A protein surface that mixes charged and nonpolar side chains poses an awkward problem: a binder has to cover the greasy parts while compensating any charge it pulls away from water. The site here is such a surface, on Immunity protein 50 from Erwiniaceae, and its partner is a 63-residue minibinder. Every complex is a predicted structure, and every effect on binding is computed from that prediction rather than measured.

Target sequence: MWFDNALHKEKVVHMLGGELCVDCAEFQGFYFNEISSLKVYLIVRGIPKIHPKKWDEKRSNAIALTLGFVGIKKFKSEGNRINFICSPKIDSTVGNAVIRIENENFNFFCEAEFLDIEGITPYNDERWD

Starting binder: QVWVLQDEDGDLIAYFDLPNGERTNAEVDPRFVSPRDVGRYYNATIEPDDRPGRYVITDLRPA

Computed backbone of the complex, before any changes:
Amino acid sequence: MWFDNALHKEKVVHMLGGELCVDCAEFQGFYFNEISSLKVYLIVRGIPKIHPKKWDEKRSNAIALTLGFVGIKKFKSEGNRINFICSPKIDSTVGNAVIRIENENFNFFCEAEFLDIEGITPYNDERWD
Amino acid sequence: QVWVLQDEDGDLIAYFDLPNGERTNAEVDPRFVSPRDVGRYYNATIEPDDRPGRYVITDLRPA
Repeated sequence: MWFDNALHKEKVVHMLGGELCVDCAEFQGFYFNEISSLKVYLIVRGIPKIHPKKWDEKRSNAIALTLGFVGIKKFKSEGNRINFICSPKIDSTVGNAVIRIENENFNFFCEAEFLDIEGITPYNDERWD
Repeated sequence: QVWVLQDEDGDLIAYFDLPNGERTNAEVDPRFVSPRDVGRYYNATIEPDDRPGRYVITDLRPA
């Protein structure tokens, strides 16, 4: 799983039963934190089959996912604006974490020391009601 | 055994498995655990709620 060695992977394991697919996610952009850290913002359409009961009460149909890449070793970003659908290639191992997003007009790559699952936030996206 | 996390609204949520292997969750009264102590496992006393398929945490203790 792309999150197997992420900090706070317990959020995916316990809240979502160990499944969170990032294929066809919407890229919302990135932000450099202080001290060699990168935040990546994704929107995932739909919610996992296993999820907190409160998400149903709120009629959630999407997830705002915030990923932290901490201890940046390499970074490259070329291309288009945000708000497009992609399938990010994410890998996490001990001491290394990578994200790559490539399409016709966008090439985004980060290699860092570790991946942090900073946020998994449900909401109702009106585009998909 | 339950795992306790604070959600996006600030509510404390315990996550656990039922005896049949189904995963579920319940809100935790903030008097049982400080938000500073989330992200941990606890032993809990869990009782069925009046609503079917719902549960209530009636006691929470360090694991």

At the start, binder W3, L5, Y15 and Y41 lie against a target helix carrying E10, K11, H14 and M15. Binder R23 and N25 meet the target's loops, while binder D7, E8, D9 and D11 face target K54 and K58. Substitutions are always in the binder, and each round builds on the best design so far, the baseline.

Round 1 tries D7→E + Y15→V, and computed binding goes down. In the baseline, D7 forms a salt bridge with target K54, and Y15 rests on target H14, M15 and P52. The variant cannot be placed reliably. Valine probably falls short of the surface the ring covers, though the longer acid may also contribute.

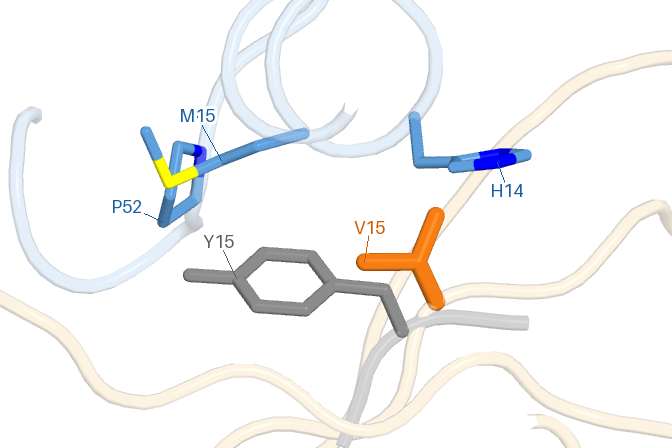
Y15→V beside target H14, M15 and P52, with the old side chain gray, the new one orange and target residues blue. Throughout, dashed lines are the polar contacts of just the one model drawn; some don't hold up in repeat predictions, and the text doesn't count them.

In round 2, R23→Q + Y41→S is computed to be unfavorable. R23 lies against target G17 and I50, while Y41 both touches and hydrogen-bonds to target H14. The model finds no convincing arrangement for the variant. Serine keeps a hydroxyl, but presumably holds it too near the backbone to reach the histidine.

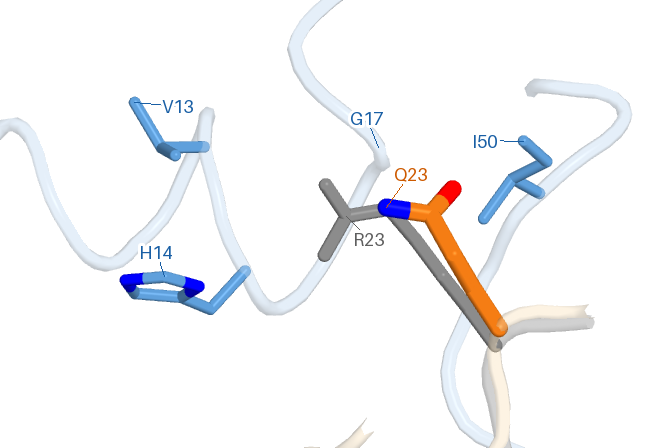
R23→Q with target V13, H14, G17 and I50.

With W3→Q + Y41→T in round 3, computed binding falls sharply. The indole of W3 spreads across target E10, K11 and H14, and Y41 shares that histidine. Removing both rings likely strips away much of the packing on this helix, and no dependable complex emerges.

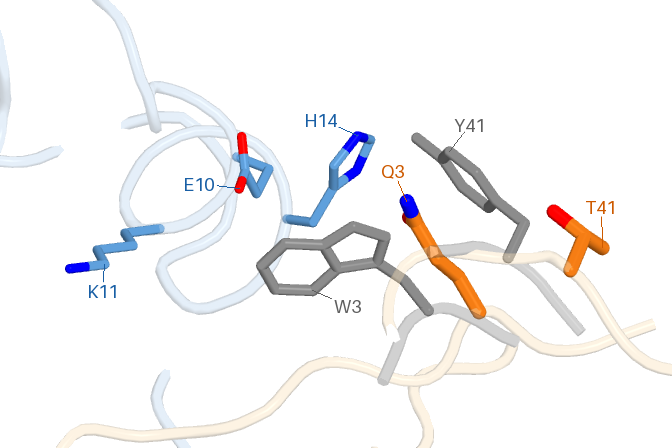
W3→Q + Y41→T near target E10, K11 and H14.

Round 4, T24→D + N25→S, leaves computed binding about level, so the baseline stays. D24 makes a salt bridge with target K53, which threonine only grazes. S25, however, gives up asparagine's contact with target P52 and its hydrogen bond to the target K53 backbone, and binder R23 slips off target I50. The gain and losses may cancel.

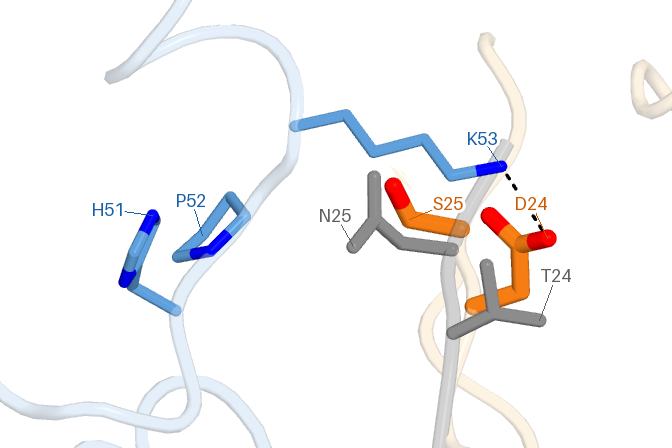
T24→D + N25→S with target H51, P52 and K53.

Round 5 brings R23→M + R54→D, and the design is far more likely to bind, by the model. M23 keeps contact with target G17, though not with I50 in this structure. Binder position 54 switches its salt bridge from target E57 to target K53. Shedding two positive charges plausibly suits this lysine-rich site, but neither change is tested alone. Both enter the baseline.

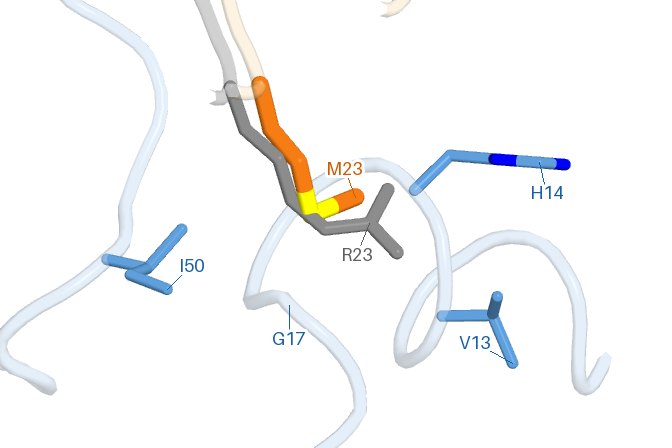
R23→M among target V13, H14, G17 and I50.

W3→Q + Y15→T, in round 6, is computed to be strongly unfavorable. Together the original rings cover target E10, K11, H14, M15 and P52, and without them the binder's placement becomes uncertain. Smaller polar side chains seem a poor replacement for broad aromatic faces.

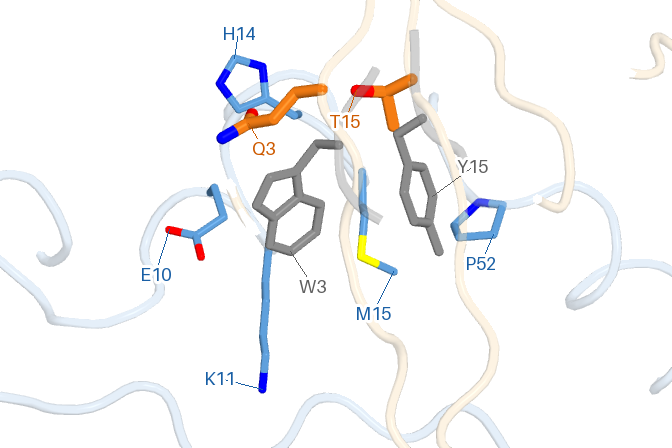
W3→Q + Y15→T with target E10, K11, H14, M15 and P52.

Round 7 tests L5→D + T58→R, and computed binding goes up. L5, which in this baseline leans on target K11, gives way to an aspartate that forms a salt bridge with the same lysine. Binder position 58 has no persistent target contact before or after. The new charge pair is the visible explanation, although an indirect effect of R58 remains possible. Both are carried forward.

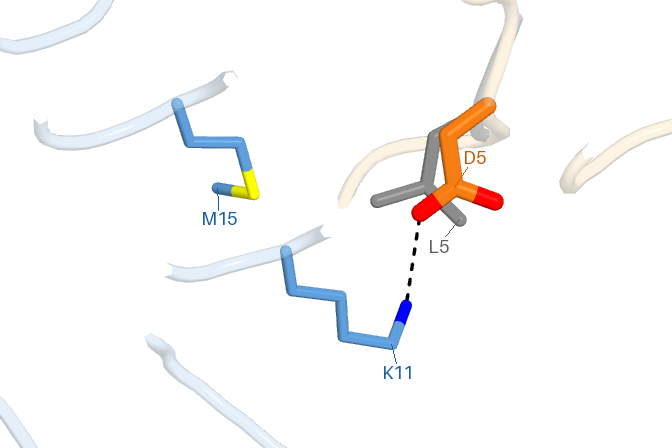
L5→D beside target K11 and M15.

In round 8, D17→N + V56→I makes little difference to computed binding. Neither position holds a lasting contact with the target in either form, which fits the flat result. The pair is not kept.

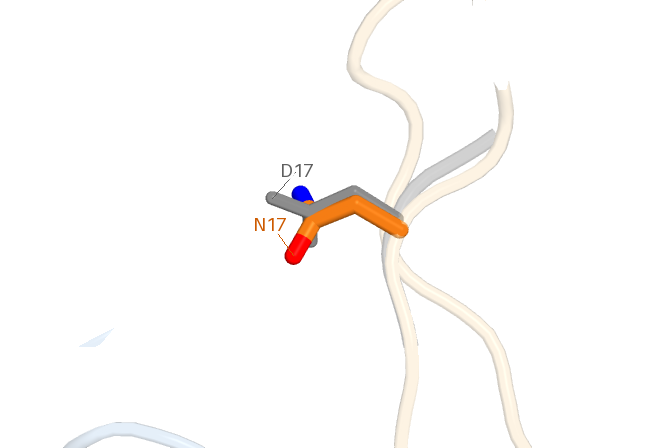
D17→N, with no target residue close enough to draw.

Round 9 pairs W3→N + E8→M, and computed binding drops steeply. The changes remove the indole lying on target E10, K11 and H14, along with a glutamate that pairs with target K58 and rests on target T121 and P122. With no trustworthy pose for the variant, either loss could be responsible.

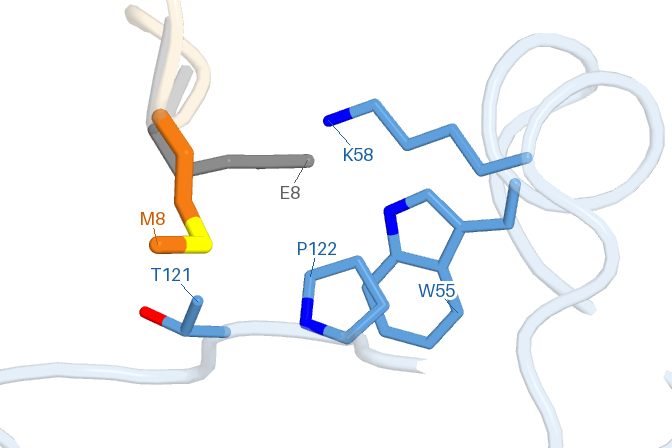
E8→M, overlaid on the earlier design's pose, with target W55, K58, T121 and P122.

After Y15→Q + Y41→N in round 10, the design is much less likely to bind, by the model. Both tyrosines contact target H14 in the baseline, and the variant has no well-defined placement. Amides can still form hydrogen bonds, so the missing ingredient is probably the size and flat surface of the rings.

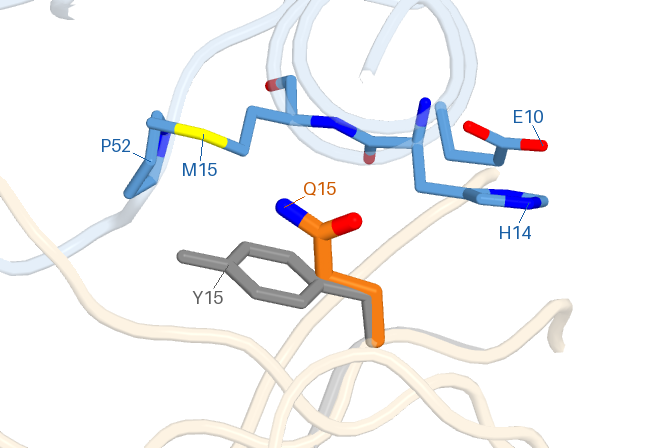
Y15→Q, laid onto the earlier pose, with target E10, H14, M15 and P52.

Round 11, D5→P + Y41→Q, is computed to be highly unfavorable. It removes the acid paired with target K11 and the ring on target H14, and the model cannot settle on a complex. Proline also lacks a backbone NH and may distort the binder's first strand.

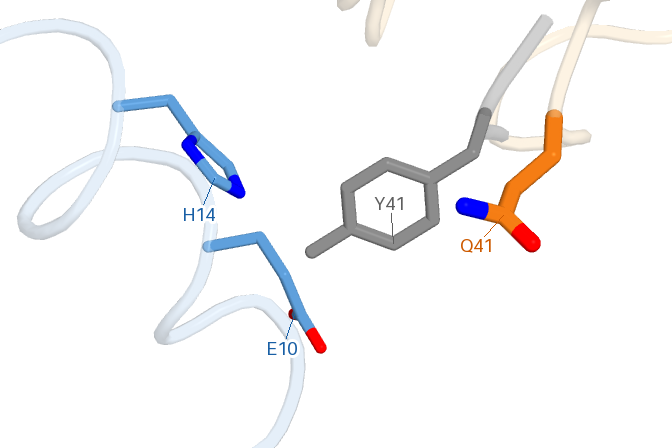
Y41→Q, superimposed on the earlier pose, with target E10 and H14.

For E8→L + M23→L in round 12, computed binding goes far down. L8 still touches target T121 but loses target P122 and the salt bridge to K58. M23, by now in contact with target H14, G17 and I50, becomes a leucine that reaches only I50. Binder D7 gains some packing against target K54. The lost charge and leucine's shorter, branched shape may both count.

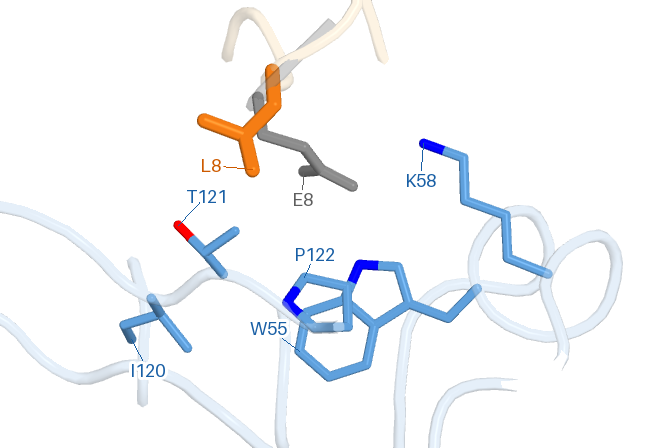
E8→L with target W55, K58, I120, T121 and P122.

Round 13 makes E8→W + M23→W, and computed binding declines. W8 spreads over target K54, W55, K58, T121 and P122. W23 lies against target M15, I50, H51 and P52 and hydrogen-bonds to the target H14 backbone. Yet target K58 loses its salt bridges from both binder E8 and D9, which suggests that wider coverage does not repay the lost charge pairing.

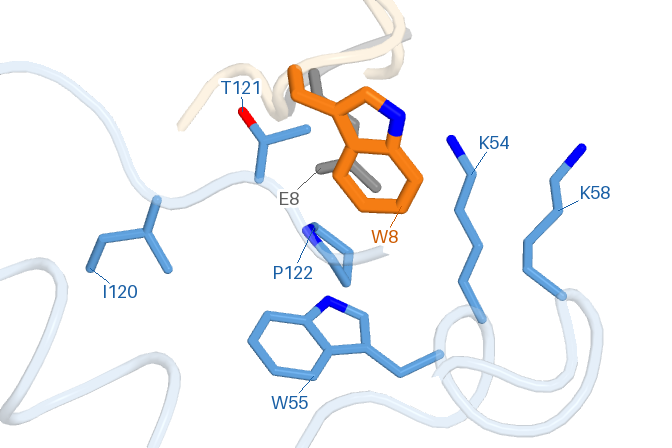
E8→W among target K54, W55, K58, I120, T121 and P122.

In round 14, D5→N + D7→E is computed to be very unfavorable. The salt bridges these aspartates make with target K11 and K54 disappear. N5 merely brushes target M15, and E7 only skims target M15, K54 and W55. Nearby, binder E8 leaves target P122 and binder D9 parts from target K58. Two chemically modest changes appear to unsettle the whole acidic stretch.

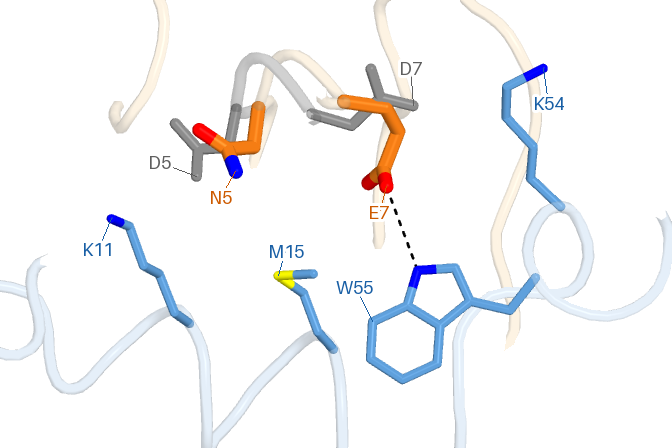
D5→N + D7→E with target K11, M15, K54 and W55.

Round 15 introduces D17→N + Y55→Q, and computed binding rises. Binder position 17 still has no stable target contact, and Q55 grazes target K53 just as the tyrosine does, so the contacts do not explain the gain. The flat result with D17→N in round 8 hints at Y55→Q, but that round carries a second change too. The pair joins the baseline.

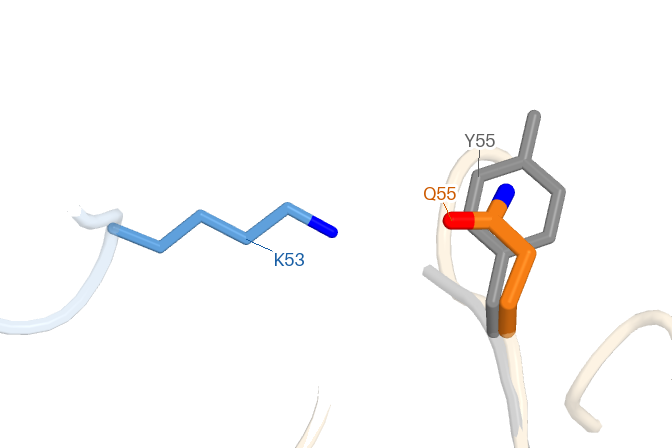
Y55→Q beside target K53.

With D5→N + E8→I in round 16, the design is less likely to bind, by the model. N5 keeps only a glancing contact with target K11, and I8 retains target T121 without K58 or P122. Each change neutralizes an acid paired with a lysine, a plausible cause of the decline.

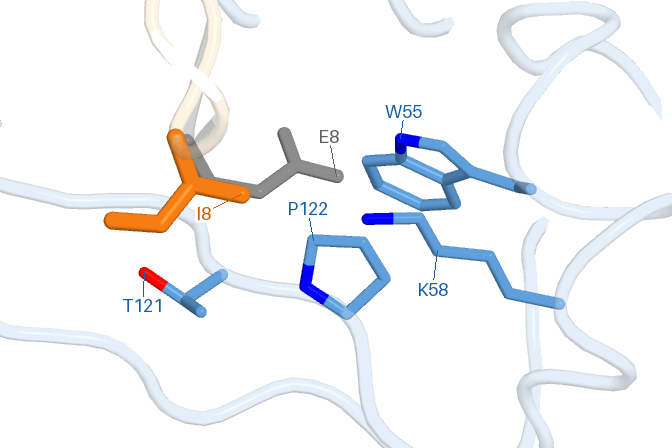
E8→I with target W55, K58, T121 and P122.

Round 17 tries N25→L + Y41→K, and computed binding falls a long way. Leucine's side chain cannot reproduce the hydrogen bond from N25 to the target K53 backbone, and lysine replaces the ring on target H14 with a flexible, positively charged chain. Either may hurt, but the variant's pose is too uncertain to tell.

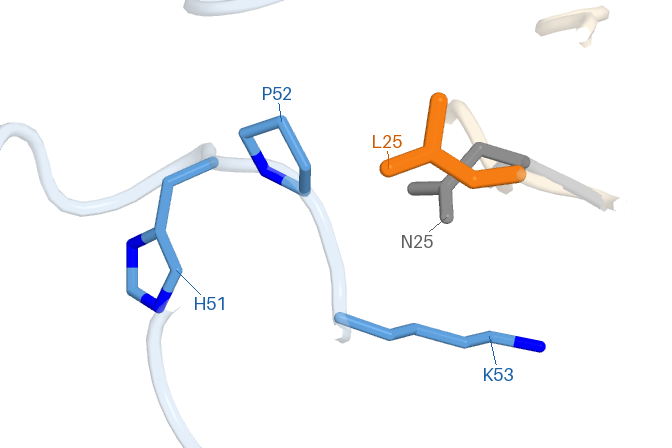
N25→L, laid onto the earlier pose, with target H51, P52 and K53.

The best design is the baseline from round 15, carrying L5→D + D17→N + R23→M + R54→D + Y55→Q + T58→R. Its computed binding is far above that of the start, and its interface is predicted with confidence.

Final binder: QVWVDQDEDGDLIAYFNLPNGEMTNAEVDPRFVSPRDVGRYYNATIEPDDRPGDQVIRDLRPA

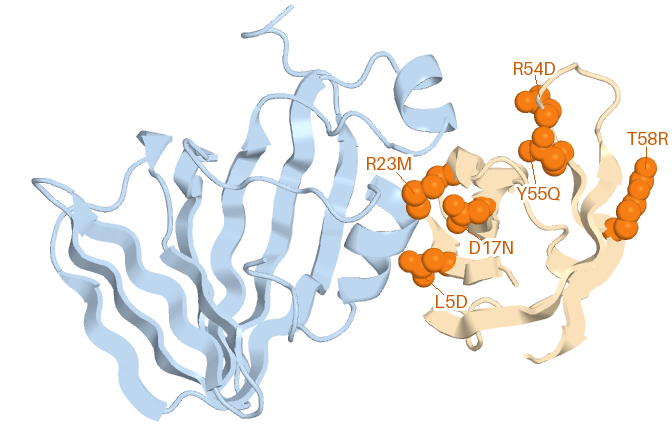
The whole final complex, with the target pale blue, the binder pale orange and side chains that differ from the start as orange spheres.

The predictions favor a binder that combines aromatic packing with acids placed against the target's lysines. Binder W3, Y15 and Y41 gather around target H14, and every round that replaces one of them lowers computed binding, though always with two substitutions at once. Beside them, the model prefers a flexible, uncharged M23 over target H14, G17 and I50. Binder N25 contacts target P52 and the K53 backbone, but serine is tolerated there when D24 accompanies it.

Among the charges, the favored arrangement sets binder D5 against target K11, binder D7, D9 and D11 against target K54, binder E8 and D9 against target K58, and binder D54 against target K53. The predictions argue against trading the three interface rings for smaller or polar side chains, neutralizing D5, lengthening D7, or exchanging E8 for a hydrophobic residue, even one that touches more of the target.